Q: What is the target?

A: It is a transcriptional regulator of the TraR/DksA family, from Actinomycetes. The site is mostly helical and mixes nonpolar patches with acidic and basic side chains.

Q: Here is the target sequence: MTEQTVEQLLAAERAGTMQQIADLSRDLGGIIDASALVATDDEHDPEGSTIAFERAQVTALLTRARTRLEELDRALERLRTGDYGVCEGCGQPIAAERLAVRPSATMCITCASAVRR

And here is the starting design, a 68-residue minibinder: PPLSQIDKVGIDIAMDDLLDSIIAKLVHEPGLFSEEGRQRTIPMLQAMKRMQDELQEAELEAVRARRQ

In silico complex, binder last:
């Protein structure tokens, strides 16, 4: 892919991820507001347990979306500085196959696996 | 019944590991694949990545539906 095409792809994914974060943040706020009506600090209450589960679910999704946004922002920054496609961990080229599947990757598969572990 | 937070994270990690494992073989063991196999594997991995994203969206829609 050309540099311009990669930038367009990353920007589109970033915009979608930002929308997901906005939606999830609004959903979390609504769950918090609902929990104030049922005094959910006591999670032994059945209604409080249901609300706590929903809060945890949305919080986990929000965390994943924020992590994805950080990866996209890092990839876009590296594209602008001329470092895109070069592994942050070892300095070797990132395999074209990896970038074709995960264009936001900033590390080669070996380094990414080591950090994830 | 919905999946636990631990199960959701575990599935996500397993999907990422699977994608990375296949990519690692394409890069480091190219002899495992025919030319046709290599050409078909990349679109398959891209489809798996899209499916992971679609499952996250479906979970978000389910959360919204419960609040209505």
């Amino acid at each position: 892919m050309t540099e311009q095409t990669v930038e367009q792809l990353l920007a589109a994914e970033r915009a979608g991820t930002m929308q997901q974060i906005a939606d999830l943040s609004r959903d979390l706020g609504g769950i918090i507001d609902a929990s104030a009506l049922v005094a959910t600090d006591d999670e032994h209450d059945p209604e409080g347990s249901t609300i706590a589960f929903e809060r945890a679910q949305v919080t986990a999704l929000l965390t994943r979306a924020r992590t994805r946004l950080e990866e996209l922002d890092r990839a876009l920054e590296r594209l602008r500085t001329g470092d895109y496609g070069v592994c942050e961990g070892c300095g070797q080229p990132i395999a074209a196959e990896r970038l074709a599947v995960r264009p936001s990757a900033t590390m080669c598969i070996t380094c990414a696996s080591a950090v994830r572990r | 019944p919905p999946l636990s937070q631990i199960d959701k994270v575990g599935i996500d990690i397993a999907m990422d590991d699977l994608l990375d494992s296949i990519i690692a073989k394409l890069v480091h063991e190219p002899g495992l694949f025919s030319e046709e196999g290599r050409q078909r594997t990349i679109p398959m991995l891209q489809a798996m990545k899209r499916m992971q994203d679609e499952l996250q969206e479906a979970e978000l829609e389910a959360v919204r539906a419960r609040r209505q």

How do they fit together, and how are variants judged?

A: The binder lays two helices across the site, reaching from target I31, Q57 and L61 to target E97, V101 and I109. Each variant is compared with the baseline, the best design so far. Every effect comes from comparing predicted interfaces, so structures and outcomes alike are computed, not measured.

Q: What does D16E+L26Q+R38Y do?

A: It ranks lower than the start. Binder L26 rests against target E97 and binder R38 forms a salt bridge with it, while binder D16 only grazes target R102 and R116. The variant cannot be placed reliably, so its contacts are unknown. Losing nonpolar packing and a positive charge beside E97 may matter, but the swaps cannot be separated.

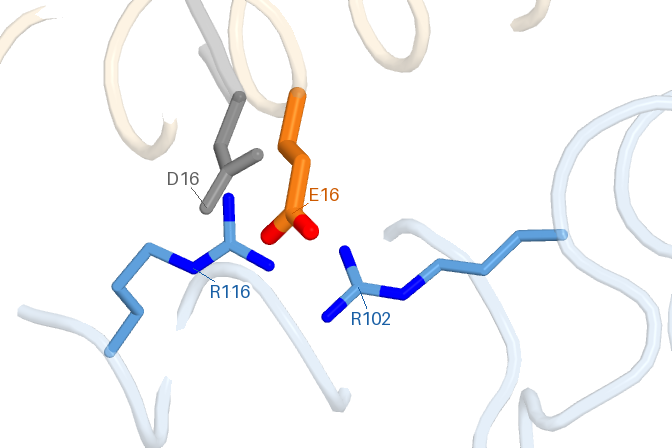
D16E near target R102 and R116, with the variant overlaid on the earlier pose, the old side chain gray, the new one orange and target residues blue. Only one of the repeated predictions is pictured each time, with dashes for its possible hydrogen bonds; a bond that most other predictions lack is treated as absent in the text.

Q: And L45F, in the second helix?

A: That swap is expected to hurt. Binder L45 sits against target V101, and with phenylalanine no dependable pose emerges. The rigid ring may be too bulky for a spot that accommodates leucine.

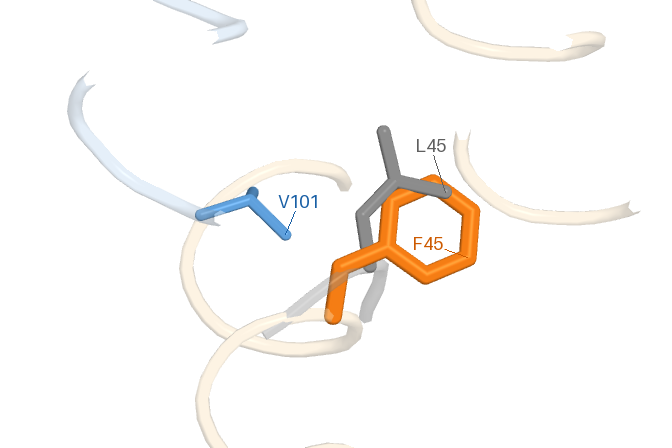
L45F beside target V101.

Q: What about K8V, in the first helix?

A: It ranks far higher and becomes the baseline. Lysine hardly reaches target Q57, whereas valine packs against target L61 and makes a backbone hydrogen bond to Q57. The binder shifts, and its D7 and V9 also bond to Q57, although its D53 loses a salt bridge to target R68. A compact, uncharged side chain probably lets this end of the helix settle closer.

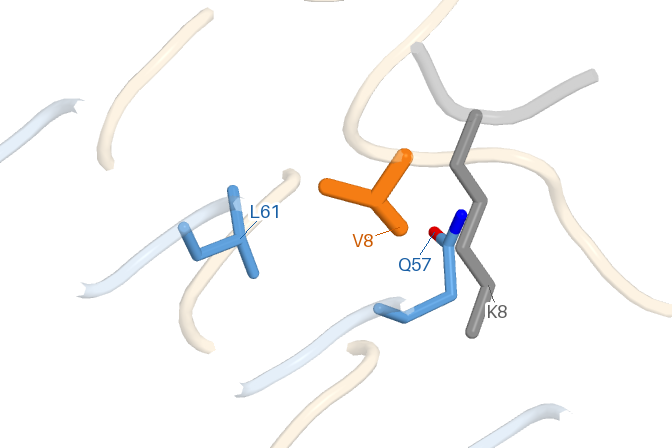
K8V with target Q57 and L61, the old binder overlaid on the new pose.

Q: With V8 in place, how does I42F fare?

A: It is predicted to bind much more weakly. The ring keeps isoleucine's contact with target E97 and adds target A100, but binder D7, V8 and V9 lose their hydrogen bonds to target Q57. Extra bulk at one end of the interface seems to unseat the other.

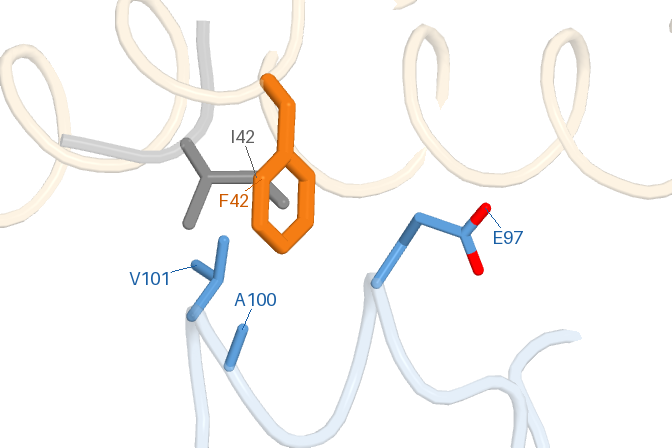
I42F with target E97, A100 and V101.

Q: What happens with Q5A+D20W+V63R?

A: This variant scores far below the baseline. Binder D20 pairs with target R98, R102 and R116; tryptophan gives up those salt bridges and lies against target I109, A112, S113 and R116. Binder position 5 moves from target F53 to Q57 and L61, and position 63 trades packing on target I31 and E54 for salt bridges to D27 and E54. The pose shifts and the hydrogen bonds to target Q57 disappear. Removing an acid from a basic patch looks costly, though no swap is isolated.

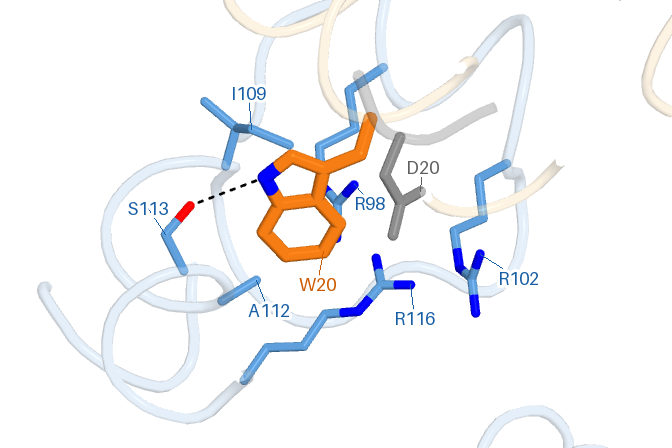
D20W among target R98, R102, I109, A112, S113 and R116.

Q: How about V8R?

A: It ranks far lower. Arginine loses valine's contact with target L61 and sits near target R64, a like charge. The binder moves, breaking the bonds from its residues 7 to 9 to target Q57. Together with lysine, this suggests that long, positive side chains suit position 8 poorly.

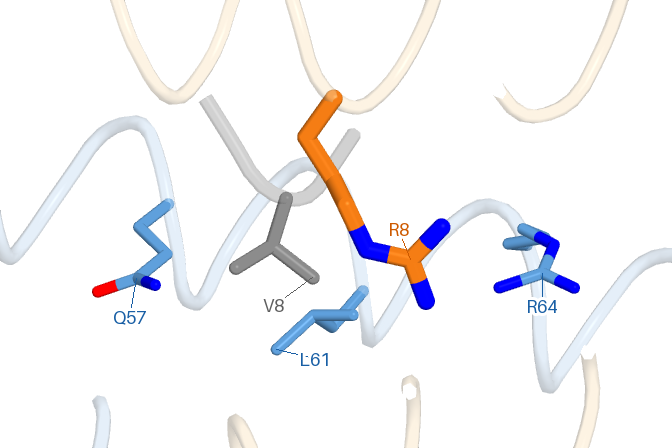
V8R with target Q57, L61 and R64.

Q: And Q5F, in the binder's opening loop?

A: Weaker binding is predicted. Glutamine leans on target F53, while phenylalanine lies against target A56 and Q57. Binder residues 7 to 9 lose their hydrogen bonds to Q57, so the ring may be getting in their way.

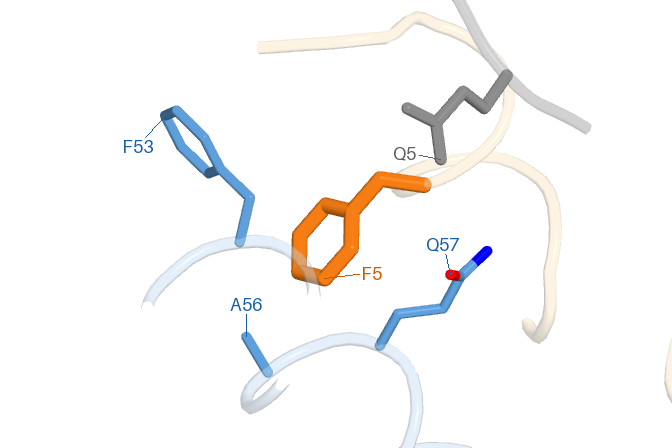
Q5F with target F53, A56 and Q57, the old binder overlaid on the new pose.

Q: What does Q46G do?

A: It scores below the baseline. Binder Q46 hydrogen-bonds to the backbone of target A100, and glycine makes no lasting contact. Glycine's flexibility may also loosen the second helix.

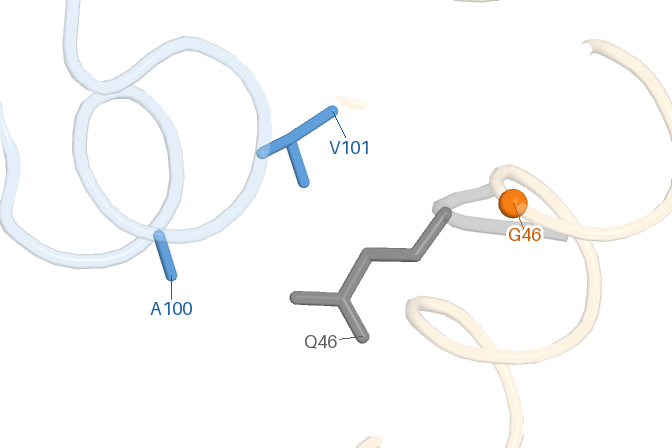
Q46G beside target A100 and V101.

Q: And L45P?

A: That is expected to hurt badly. The leucine that meets target V101 is gone, and the variant has no trustworthy pose. Proline lacks the backbone hydrogen a helix relies on, so it probably distorts the binder itself.

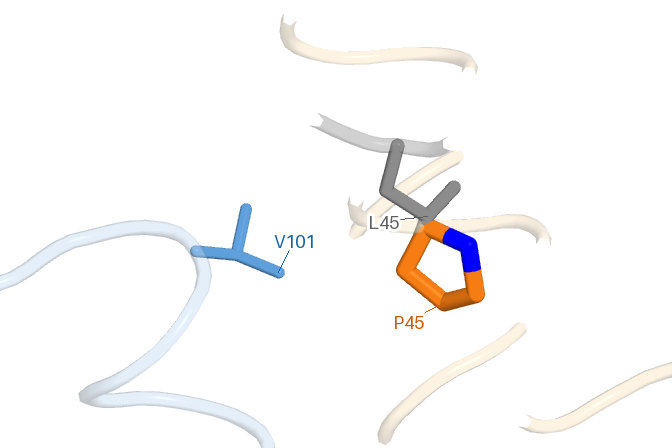
L45P beside target V101.

Q: How does R67N compare?

A: It ranks lower. In the baseline, binder R67 forms salt bridges with target E47 and E54 and rests on target I51. Asparagine only brushes target D27 and I31, and presumably lacks the reach and charge to serve this acidic patch. Binder V8 also loses its bond to target Q57.

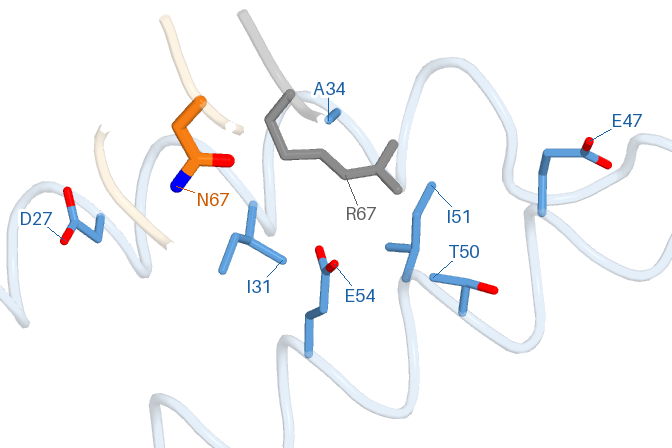
R67N with target D27, I31, E47, I51 and E54.

Q: What about R38N+I42P+R67T?

A: The combination scores far below the baseline. It replaces binder R38 and I42, which hold target E97, and the arginine that pairs with target E47 and E54. The new placement is too uncertain to read. Lost charge pairs and a proline within the helix are both plausible causes.

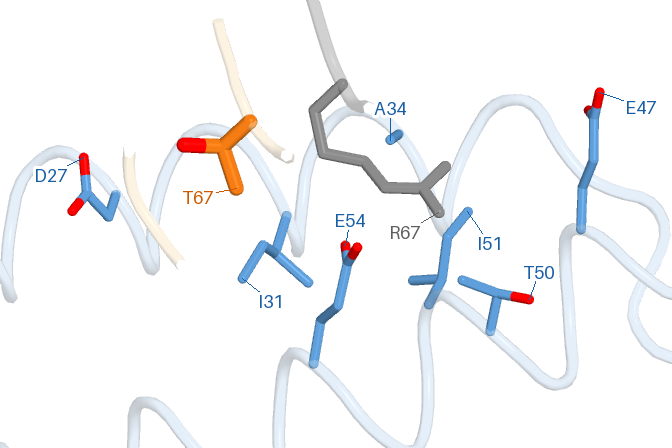
R67T with target D27, I31, E47, I51 and E54.

Q: What comes of L19I?

A: It ranks higher, so I19 joins V8 in the baseline. Leucine skims target R102, and isoleucine only skims target V101 and R102. Elsewhere, binder I6 replaces D7 in bonding to target Q57, binder V27 gains target I109, and binder D20 loses target R98 and I109. These exchanges do not clearly explain the gain.

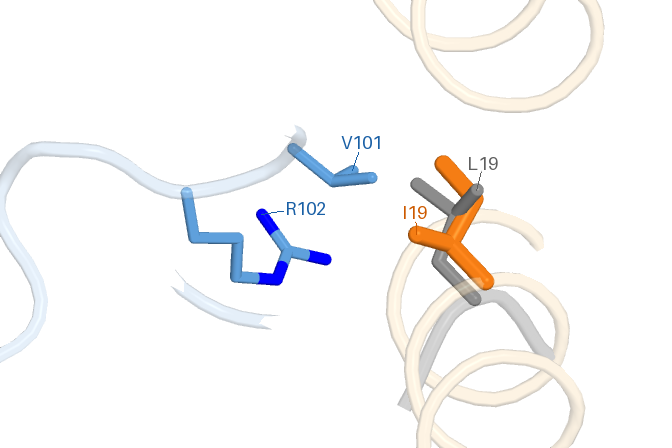
L19I near target V101 and R102.

Q: And D12L?

A: It ranks about level and is not kept. Leucine still packs against target R64 but cannot form aspartate's salt bridge. New contacts, including one between binder D53 and target R68, may make up the difference.

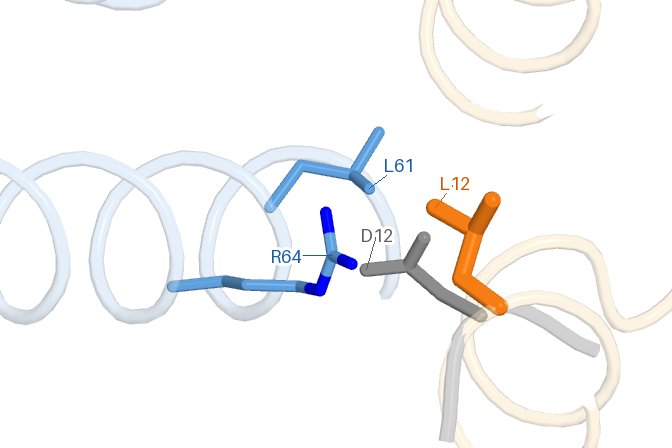
D12L with target L61 and R64.

Q: How does I23Y+Q46I+D53T fare?

A: It is predicted to bind more weakly. At binder position 23, tyrosine keeps target R98 and I109 but loses V101. Binder I46 packs against target A100 and V101 without glutamine's hydrogen bond, and binder T53 drops aspartate's bond to target Q20. The pose shifts too. The lost polar contacts may matter, but no single swap can be blamed.

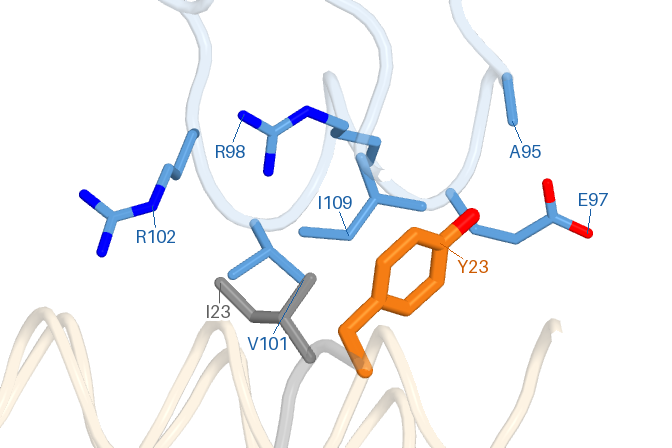
I23Y among target A95, E97, R98, V101, R102 and I109.

Q: What does I13Y do?

A: The ranking is essentially unchanged, and the baseline keeps I13. Tyrosine lies against target R64, which isoleucine scarcely reaches, while binder V27 loses target I109. The two changes may cancel.

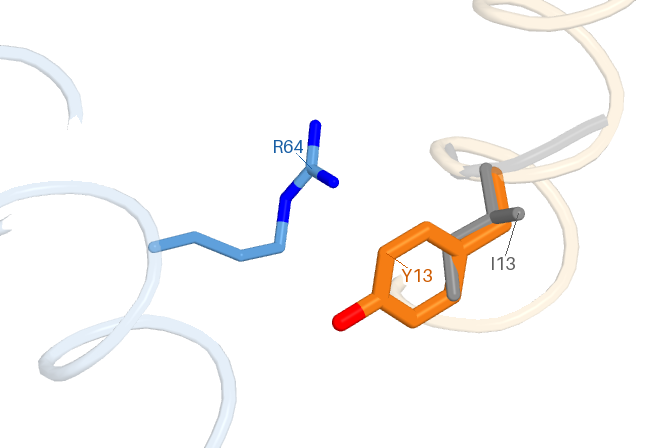
I13Y beside target R64.

Q: What about D12L+I13E+E59W?

A: This variant is predicted to bind more tightly, and all three swaps enter the baseline. Binder E59 only grazes target Q57, whereas tryptophan covers target Q57, V58 and L61. Binder L12 packs against target R64 without the old salt bridge, and position 13 stays marginal. Binder R66 also takes over target E47 from R67. Since D12L alone is neutral, the broad ring on a largely nonpolar patch is the likeliest contributor, though it is never tried alone.

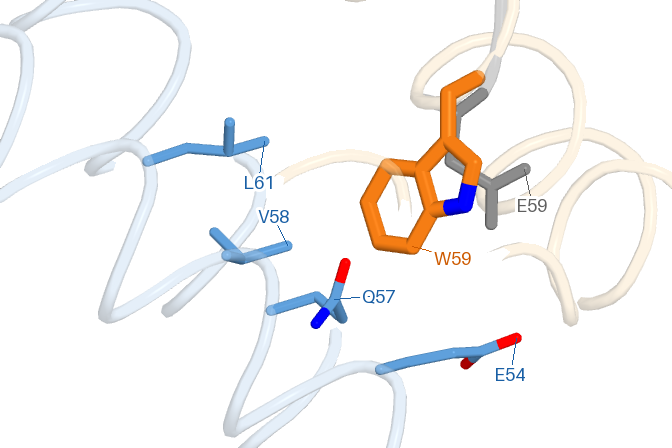
E59W with target E54, Q57, V58 and L61.

Q: And E13M on that binder?

A: It scores about the same, so binder E13 stays. Glutamate has only a glancing contact with target R64, and methionine has no consistent partner. Binder I23 loses target I109 without evident cost. Position 13 appears to contribute little.

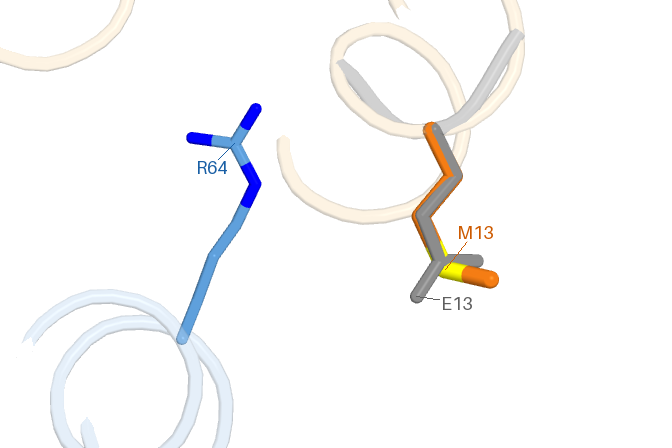
E13M near target R64.

Q: Which design is best overall?

A: The one carrying K8V+D12L+I13E+L19I+E59W ranks far higher than the start, and its interface is predicted with confidence. Its sequence is: PPLSQIDVVGILEAMDDLIDSIIAKLVHEPGLFSEEGRQRTIPMLQAMKRMQDELQEAWLEAVRARRQ

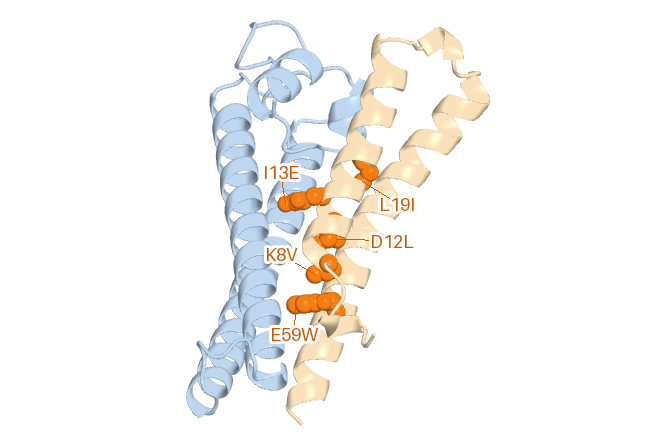
The whole final complex, with the target pale blue, the binder pale orange and side chains that differ from the start as orange spheres.

Q: So what does this target want from a binder?

A: The predictions favor a close fit around target Q57 and L61. That means a compact nonpolar residue such as valine at binder position 8, with residues 7 to 9 placed to hydrogen-bond to Q57, and probably a broad aromatic at 59.

Around target E97, V101 and I109, they favor keeping the binder's aliphatic I42 and L45 and the hydrogen bond from its Q46. Binder I23, L26 and R38 also line this patch, though they are only changed alongside other swaps. Isoleucine is preferred to leucine at binder position 19, for unclear reasons.

Complementary charges complete the modelled interface: binder D16 and D20 face target arginines, while the binder's arginines near its C-terminus face target D27, E47 and E54. Binder positions 12 and 13 tolerate the swaps tried.

The predictions argue against long positive side chains at binder position 8, phenylalanine at 5, 42 or 45, proline or glycine at contact positions in the second helix, and added local packing that costs the hydrogen bonds to target Q57.